Client: The target is the sugar lactone lactonase YvrE from Bacteroidota.

Target sequence: MKTNLLGLIMVLFLFAGQASAQKLEKVWETSEEMKTPESVLYHEDKDVIYVANINDNPSEKDGNGFITILNPDGSVKEYKWVENLSAPKGMAVYDGKLYVADIDQLVEIDIEQGVILKKYDAPNAVFLNDVAACMNGMIFVTDTRTAKIHVLHNGNFSVWLEGEPFESPNGLFTEGGKLYVGDNNVYEVDVKTKKVKQIIADTGGVDGLEKNNEGEFVFSNWPGRIFVHKNGENIKLHDSTAQEINTADIDFALKYNWVLVPTFFDNRVVAYKIIEQ

Starting binder: MKERVKRLVFYVLMELGDDHKGEYYELRKIAKKRPPTLKDLGELIAKMSDKAKERARKLIEEFLKENGLTEEDL

The two are predicted to dock like this:
């Protein structure tokens, strides 16, 4: 029995292409207008979606930013749930509280009451961006302009990590004693030792950084690109840059298998399902 | 020429990314009133860090290369 090289190559090509085929299928979009939504966060315990609305200027301390609550079908549960923010960005839930980055402050909101409990000042902070909570109560916050990672822990909000290799740290994800930091690459930081290693290369500027149900990283570039990192490759799932539709700080709703996408200047939240095959 | 410059200026400020969203917002305001110019780009990036200015220079070079243009075409 003869095996020819061309036949083997064709089989490998077909198998590889079939195994790596993933795309986004739109599920819903918000019908009510959001106001420059920068970040979205699915809260599984409450089965709701929080939306951070900057409300125009992403850099001005103007006091007009607010958080919307969406139902899982994209309908508005409460349009201005929490107000008196300026340019709210990344969000994380920990122990009944929602933590929101707001320019130079980390804002702590009581979820049950819907009120701001505290605002923590970060020394020399300029552009606080994404937030991720670790199970031990450490709340990490990136400052993209100063290239620093801050931490809130036991009431103390201070610089946790800085310097090389970080240039413009943004997207954050926590899992298993690790902090994953999106920059122009993705870095893994051991929370206990602070050791840093690069795990994904050449991502472009990472805004949202999440994992899907298969444990693969899904990440966005703010201009309008979304990727999944699979088998050592950055596979583009979405590109709306030509339409000037941003894809900012996304989330992955594990329960529904959705990528939730805040479109920033396009004023929507869009849910996409990742389809295999 | 004006369309070419508009595309360049939007490309540069959009690709500078997350920490320059405010400058992109200002560009959008300018563009609602009149076509943006190279002077507008220069003024928006002038307030940025030296590192961000170098990234902007590289993005300009990339745009020109990708479109088969030189600085004389702007």
């Amino acid at each position: 029995m003869k095996t020819n090289l061309l036949g083997l190559i064709m089989v490998l090509f077909l198998f590889a292409g079939q195994a790596s085929a993933q795309k986004l299928e739109k599920v819903w979009e918000t019908s009510e207008e959001m106001k420059t939504p920068e970040s979205v966060l699915y809260h599984e315990d409450k089965d709701v979606i929080y939306v951070a609305n900057i409300n125009d200027n992403p850099s001005e301390k103007d006091g007009n930013g607010f958080i919307t609550i969406l139902n899982p079908d994209g309908s508005v549960k409460e349009y201005k749930w929490v107000e008196n923010l300026s340019a709210p960005k990344g969000m994380a839930v920990y122990d009944g509280k929602l933590y929101v980055a707001d320019i130079d402050q980390l804002v702590e909101i009581d979820i049950e009451q819907g009120v701001i409990l505290k605002k923590y000042d970060a020394p020399n902070a300029v552009f606080l961006n994404d937030v991720a909570a670790c199970m031990n109560g450490m709340i990490f916050v990136t400052d993209t302009r100063t290239a620093k990672i801050h931490v809130l822990h036991n009431g103390n909000f201070s610089v946790w990590l800085e310097g090389e290799p970080f240039e413009s740290p943004n997207g954050l994800f926590t899992e298993g004693g690790k902090l994953y930091v999106g920059d122009n690459n993705v870095y893994e930081v051991d929370v206990k030792t602070k050791k840093v290693k690069q795990i994904i290369a050449d991502t472009g500027g990472v805004d949202g950084l999440e994992k899907n149900n298969e444990g693969e990283f899904v990440f966005s570039n703010w201009p309008g690109r979304i990727f999944v990192h699979k088998n050592g490759e950055n596979i583009k799932l979405h590109d709306s840059t030509a339409q000037e539709i941003n894809t900012a700080d996304i989330d992955f709703a594990l329960k529904y298998n959705w990528v939730l996408v805040p479109t920033f200047f396009d004023n929507r939240v869009v849910a996409y399902k990742i389809i295999e095959q | 020429m004006k369309e070419r410059v508009k595309r360049l200026v939007f490309y540069v400020l959009m690709e500078l990314g997350d920490d320059h969203k405010g400058e992109y917002y200002e560009l959008r305001k300018i563009a609602k009133k009149r076509p943006p110019t190279l002077k507008d780009l220069g003024e928006l990036i002038a307030k940025m860090s030296d590192k961000a200015k170098e990234r902007a220079r590289k993005l300009i070079e990339e745009f020109l290369k990708e479109n088969g243009l030189t600085e004389e075409d702007l």

Consultant: All structures and binding effects discussed here are computed predictions, not measurements.

Client: The first replacement is E15->R. Binder E15 touches target P223 and forms a salt bridge with R225. True or false: this mutant is predicted to bind less tightly than the starting design.

Consultant: True. No reliable bound arrangement emerges, probably because an attraction to target R225 becomes a repulsion. The start remains the incumbent, our best design so far.

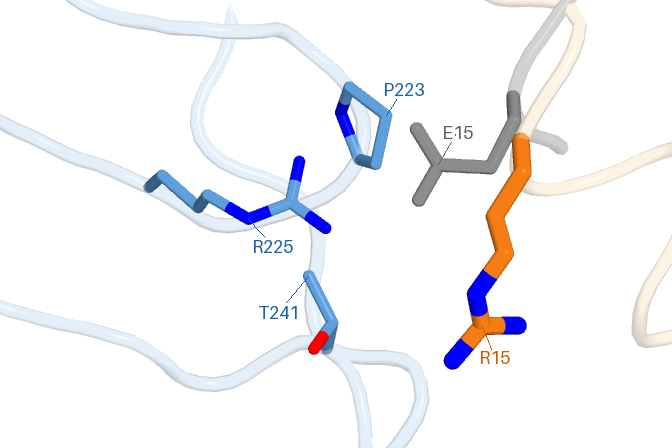
E15->R beside target P223 and R225, with the old side chain gray, the new one orange and target residues blue. The close-ups each come from a single predicted structure, whose polar contacts are dashed; only those that persist from model to model count as bonds in the text.

Client: Binder Y25 lies against target D56, N57, P58 and F265. Is Y25->F modelled as a stronger binder than the incumbent, or a weaker one?

Consultant: Neither; it is about equivalent, so tyrosine stays. Phenylalanine touches the same residues, suggesting the hydroxyl adds little here.

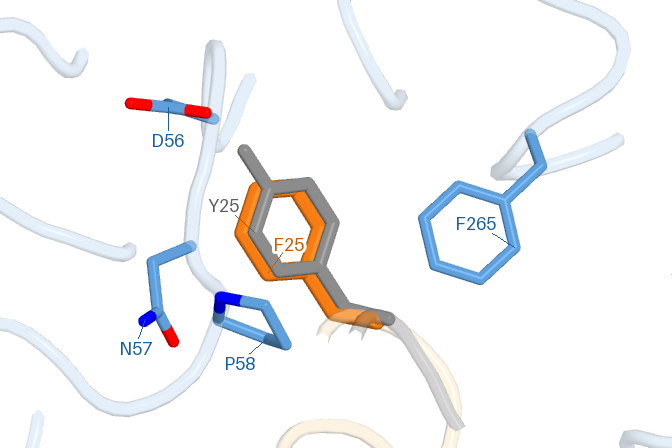
Y25->F with target D56, N57, P58 and F265.

Client: Binder K51, in helix 4, makes a salt bridge with target E167. What happens to predicted binding with K51->E?

Consultant: It likely goes down. The mutant cannot be placed with confidence, plausibly because two negative charges would now face each other.

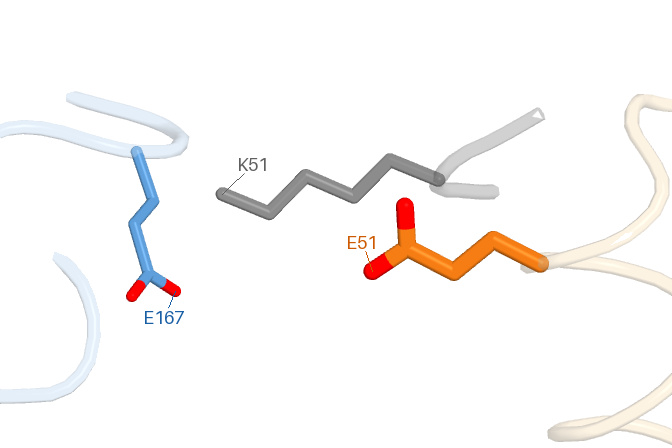
K51->E with target E167.

Client: Binder R28, in helix 2, rests on target F265. Is the R28->V mutant expected to bind more strongly than the incumbent?

Consultant: No, far more weakly. Its placement is uncertain, but valine may be too short to reach that ring, and its branching suits helices poorly.

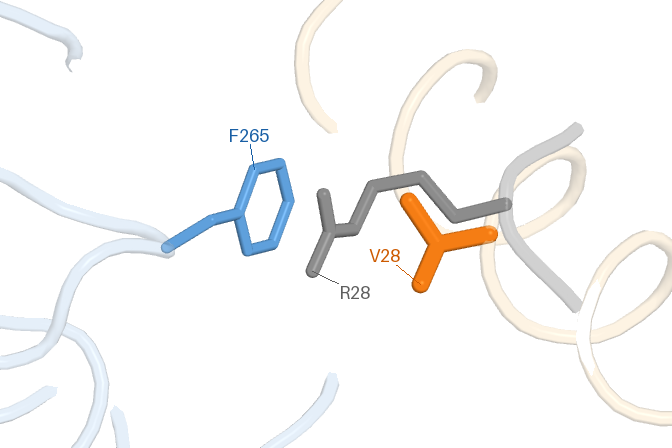
R28->V with target F265.

Client: Binder M14, in helix 1, contacts target P223. True or false: M14->Y loosens predicted binding.

Consultant: False; binding is roughly equal, and methionine stays. Tyrosine touches target W222, P223 and E244, and hydrogen-bonds to N246 and the P223 backbone. Binder D18 also gains contacts but loses its hydrogen bond to target N170, so the changes may offset each other.

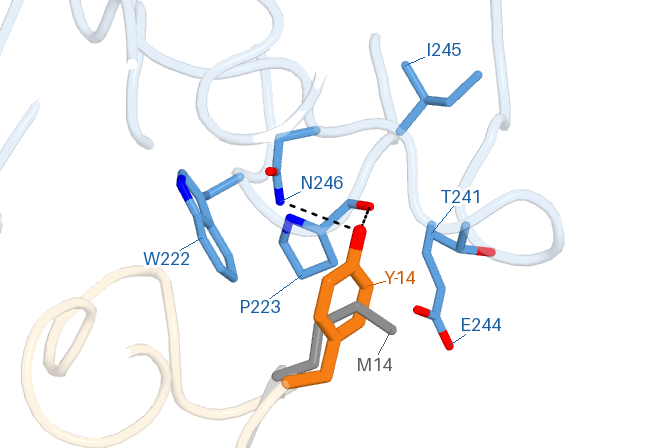
M14->Y with target W222, P223, E244 and N246.

Client: Y25->D puts aspartate where the binder's ring meets target D56, N57, P58 and F265. Stronger or weaker in the predictions?

Consultant: Weaker, with no dependable binding geometry. A short acidic side chain may give up packing while holding its charge close to target D56.

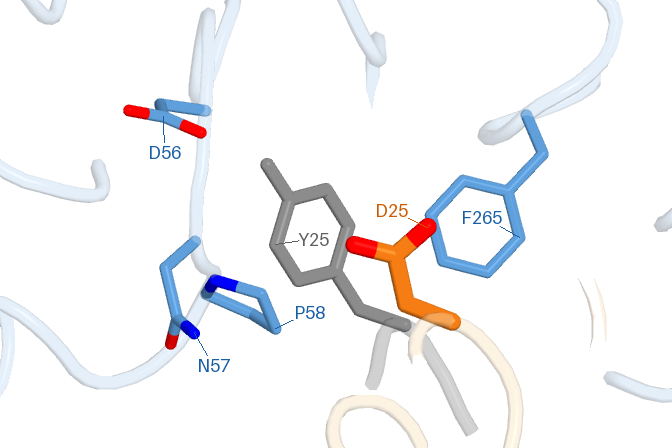
Y25->D with target D56, N57, P58 and F265.

Client: Binder K21, in helix 2, forms salt bridges with target E38 and D207 and touches P58, W222 and F264. What does K21->V do to binding?

Consultant: Predicted binding rises sharply, and this mutant becomes the incumbent. Valine loses the salt bridges, keeps the other contacts and adds target F127, while binder D18 settles against target W222. This largely aromatic site probably prefers a compact nonpolar group, since stripping water from lysine can cost more than salt bridges repay.

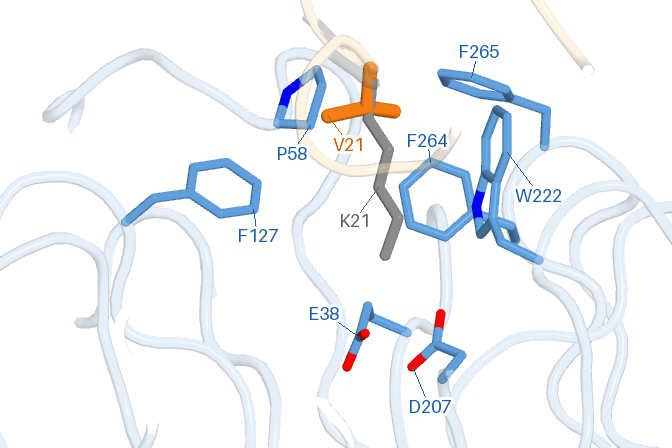
K21->V with target E38, P58, F127, D207, W222 and F264.

Client: Binder V21 now sits among target P58, F127, W222 and F264. Does V21->R give a stronger predicted binder?

Consultant: No, a much weaker one. Arginine restores the salt bridges to target E38 and D207 but loses F127, and binder D18 loses a hydrogen bond to target N129. Burying a long, charged side chain here again appears costly.

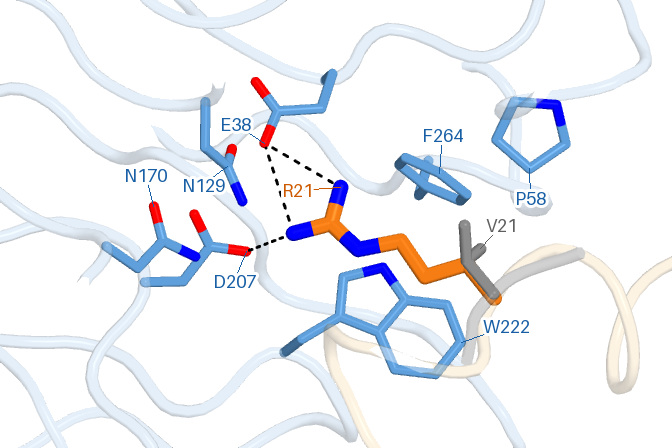
V21->R with target E38, P58, D207, W222 and F264.

Client: In the incumbent, Y25 hydrogen-bonds to target D56 and touches N57, P58 and F265. True or false: the Y25->H mutant is computed to bind less tightly.

Consultant: True. Histidine keeps the hydrogen bond but no longer touches target N57. Its smaller, more polar ring may fit this surface less well.

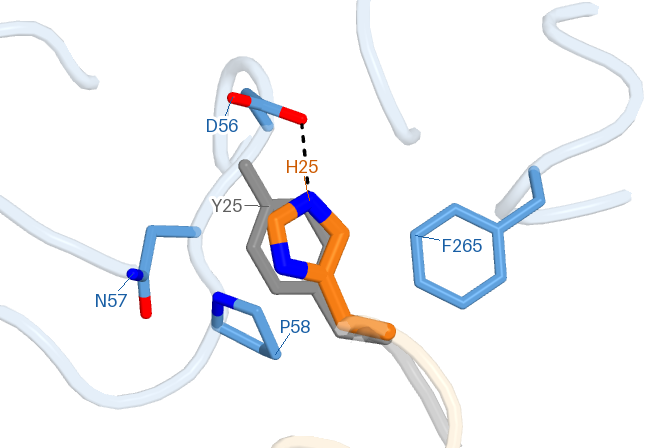
Y25->H with target D56, N57, P58 and F265.

Client: Y25->E replaces that same tyrosine, with its packing and its bond to target D56. Which describes the prediction, stronger or weaker?

Consultant: Neither; it is about level, so tyrosine stays. Glutamate touches only target P58 and F265. Elsewhere, binder Y24 and R28 lose contacts, M14 and D19 gain some, and E23 forms a salt bridge with target R145. Those shifts may compensate, though the contacts do not clearly explain why glutamate is tolerated when aspartate and histidine are not.

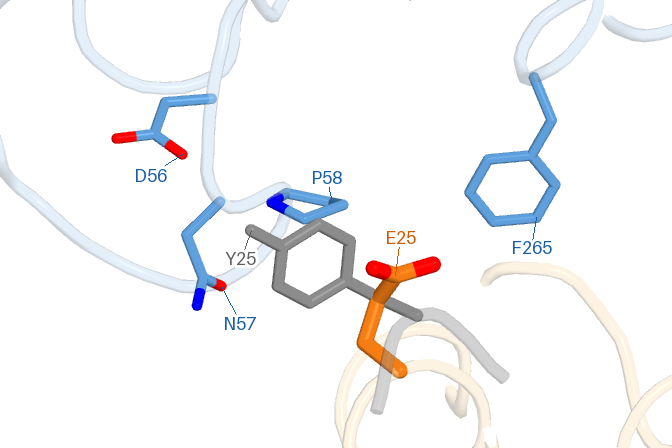
Y25->E with target D56, N57, P58 and F265.

Client: Binder G22, in helix 2, only grazes target P58 and S59. What happens to modelled binding with G22->Q?

Consultant: It likely goes up, and Q22 joins V21 in the incumbent. Glutamine hydrogen-bonds to target S59. That added reach probably helps, and replacing glycine may also steady the helix.

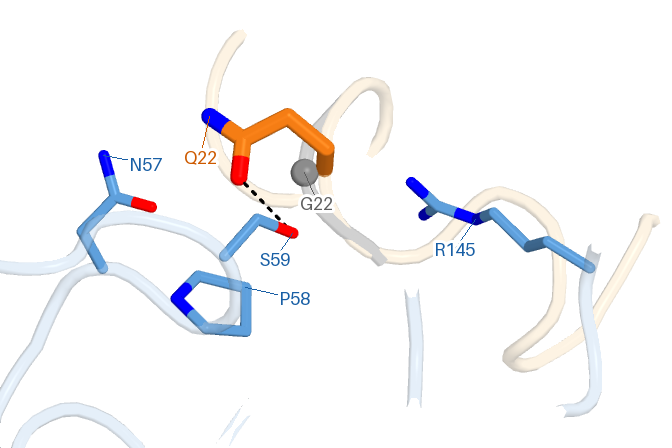
G22->Q with target N57, P58 and S59.

Client: The next mutant combines M14->D and G17->N. Binder M14 touches target P223 and T241, while G17, in a binder loop, just brushes target W222. Is it predicted to bind more strongly than the incumbent?

Consultant: No, far more weakly, and no trustworthy complex emerges. Aspartate may suit the nonpolar contact poorly, or the loop may need glycine's flexibility. Neither replacement can be blamed alone.

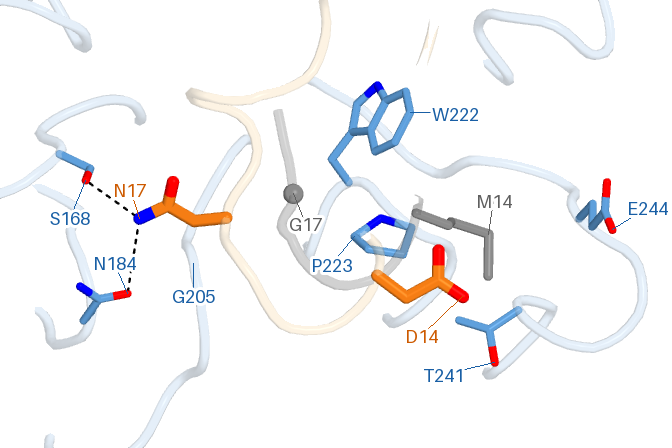
M14->D and G17->N with target W222, P223 and T241.

Client: Now take D18->A with D19->P. In the binder's loop, D18 hydrogen-bonds to target N170, touches W222 and lies near D207. Binder D19 hydrogen-bonds to target S168 and, through its backbone, to R145. True or false: predicted binding weakens.

Consultant: False; it tightens, and both replacements enter the incumbent. Alanine rests on target W222, while proline meets T144 and S168 and keeps the backbone bond to R145. Binder M14 and Q22 gain contacts too. Relieving repulsion from target D207 or stiffening the loop could help, but the effects cannot be separated.

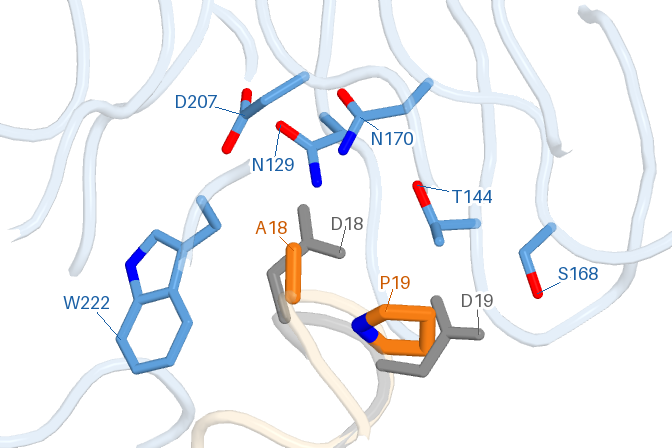
D18->A and D19->P with target T144, S168, N170, D207 and W222.

Client: E15->D shortens the binder glutamate that touches target P223 and pairs with R225. Should we expect a stronger binder or a weaker one?

Consultant: A weaker one is predicted. Aspartate retains the salt bridge but loses target P223, suggesting that length matters as well as charge.

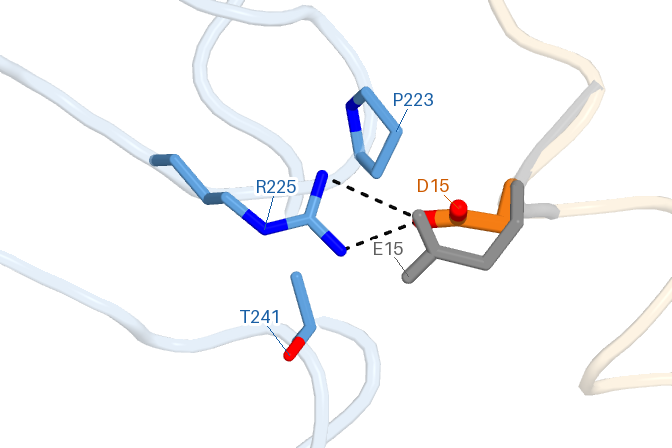
E15->D with target P223 and R225.

Client: Binder R28 still leans on target F265. What happens to binding with R28->P?

Consultant: It is expected to fall steeply. Proline makes no lasting target contact, and binder M14 and Q22 lose contacts, although binder K51 and R55 gain salt bridges to target E164 and E167, respectively. Proline probably both forfeits arginine's reach and distorts helix 2.

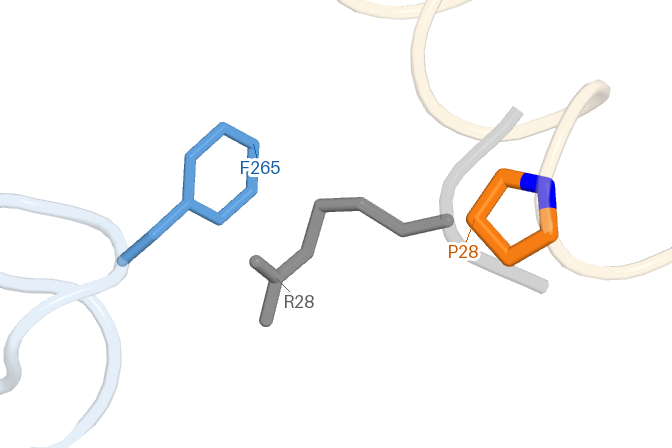
R28->P with target F265.

Client: E15->Q removes the charge from the binder residue that meets target P223 and R225. Is this mutant stronger than the incumbent?

Consultant: No, it is modelled as weaker. Glutamine hydrogen-bonds to target R225, but the salt bridge and P223 contact disappear. Similar length without the charge seems insufficient.

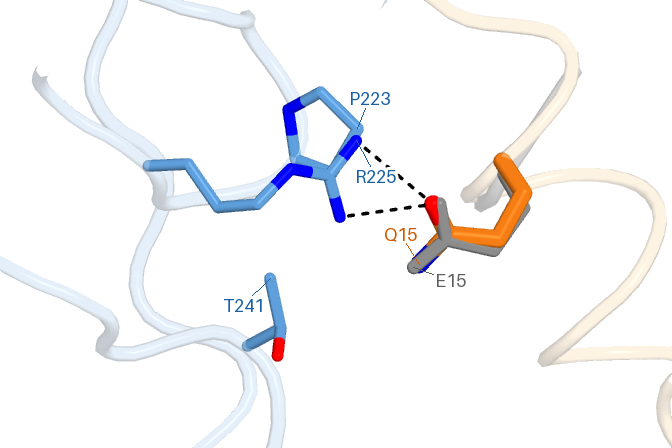
E15->Q with target P223 and R225.

Client: Which design ranks best overall?

Consultant: The one carrying D18->A, D19->P, K21->V and G22->Q. It is predicted to bind far better than the start, with a confidently modelled interface.

Its sequence: MKERVKRLVFYVLMELGAPHVQEYYELRKIAKKRPPTLKDLGELIAKMSDKAKERARKLIEEFLKENGLTEEDL

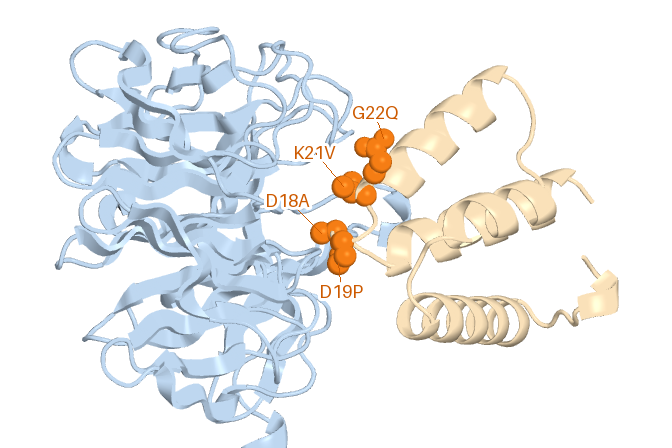
The whole final complex, with the target pale blue, the binder pale orange and side chains that differ from the start as orange spheres.

Client: What does this target want from a binder?

Consultant: The predictions favor a compact nonpolar residue at binder position 21, facing target P58, F127, W222, F264 and F265. Nearby, they favor glutamine at 22 to bond with target S59, and alanine and proline together at 18 and 19. They also favor keeping binder E15 opposite target R225, K51 opposite target E167, and the long R28 against target F265.

Binder position 14 accepts methionine or tyrosine against target P223. Position 25 accepts tyrosine, phenylalanine or glutamate, but fares worse with aspartate or histidine.

The predictions argue against lysine or arginine at 21, valine or proline at 28, a shortened, neutral or positive side chain at 15, charge reversal at 51, and M14->D combined with G17->N.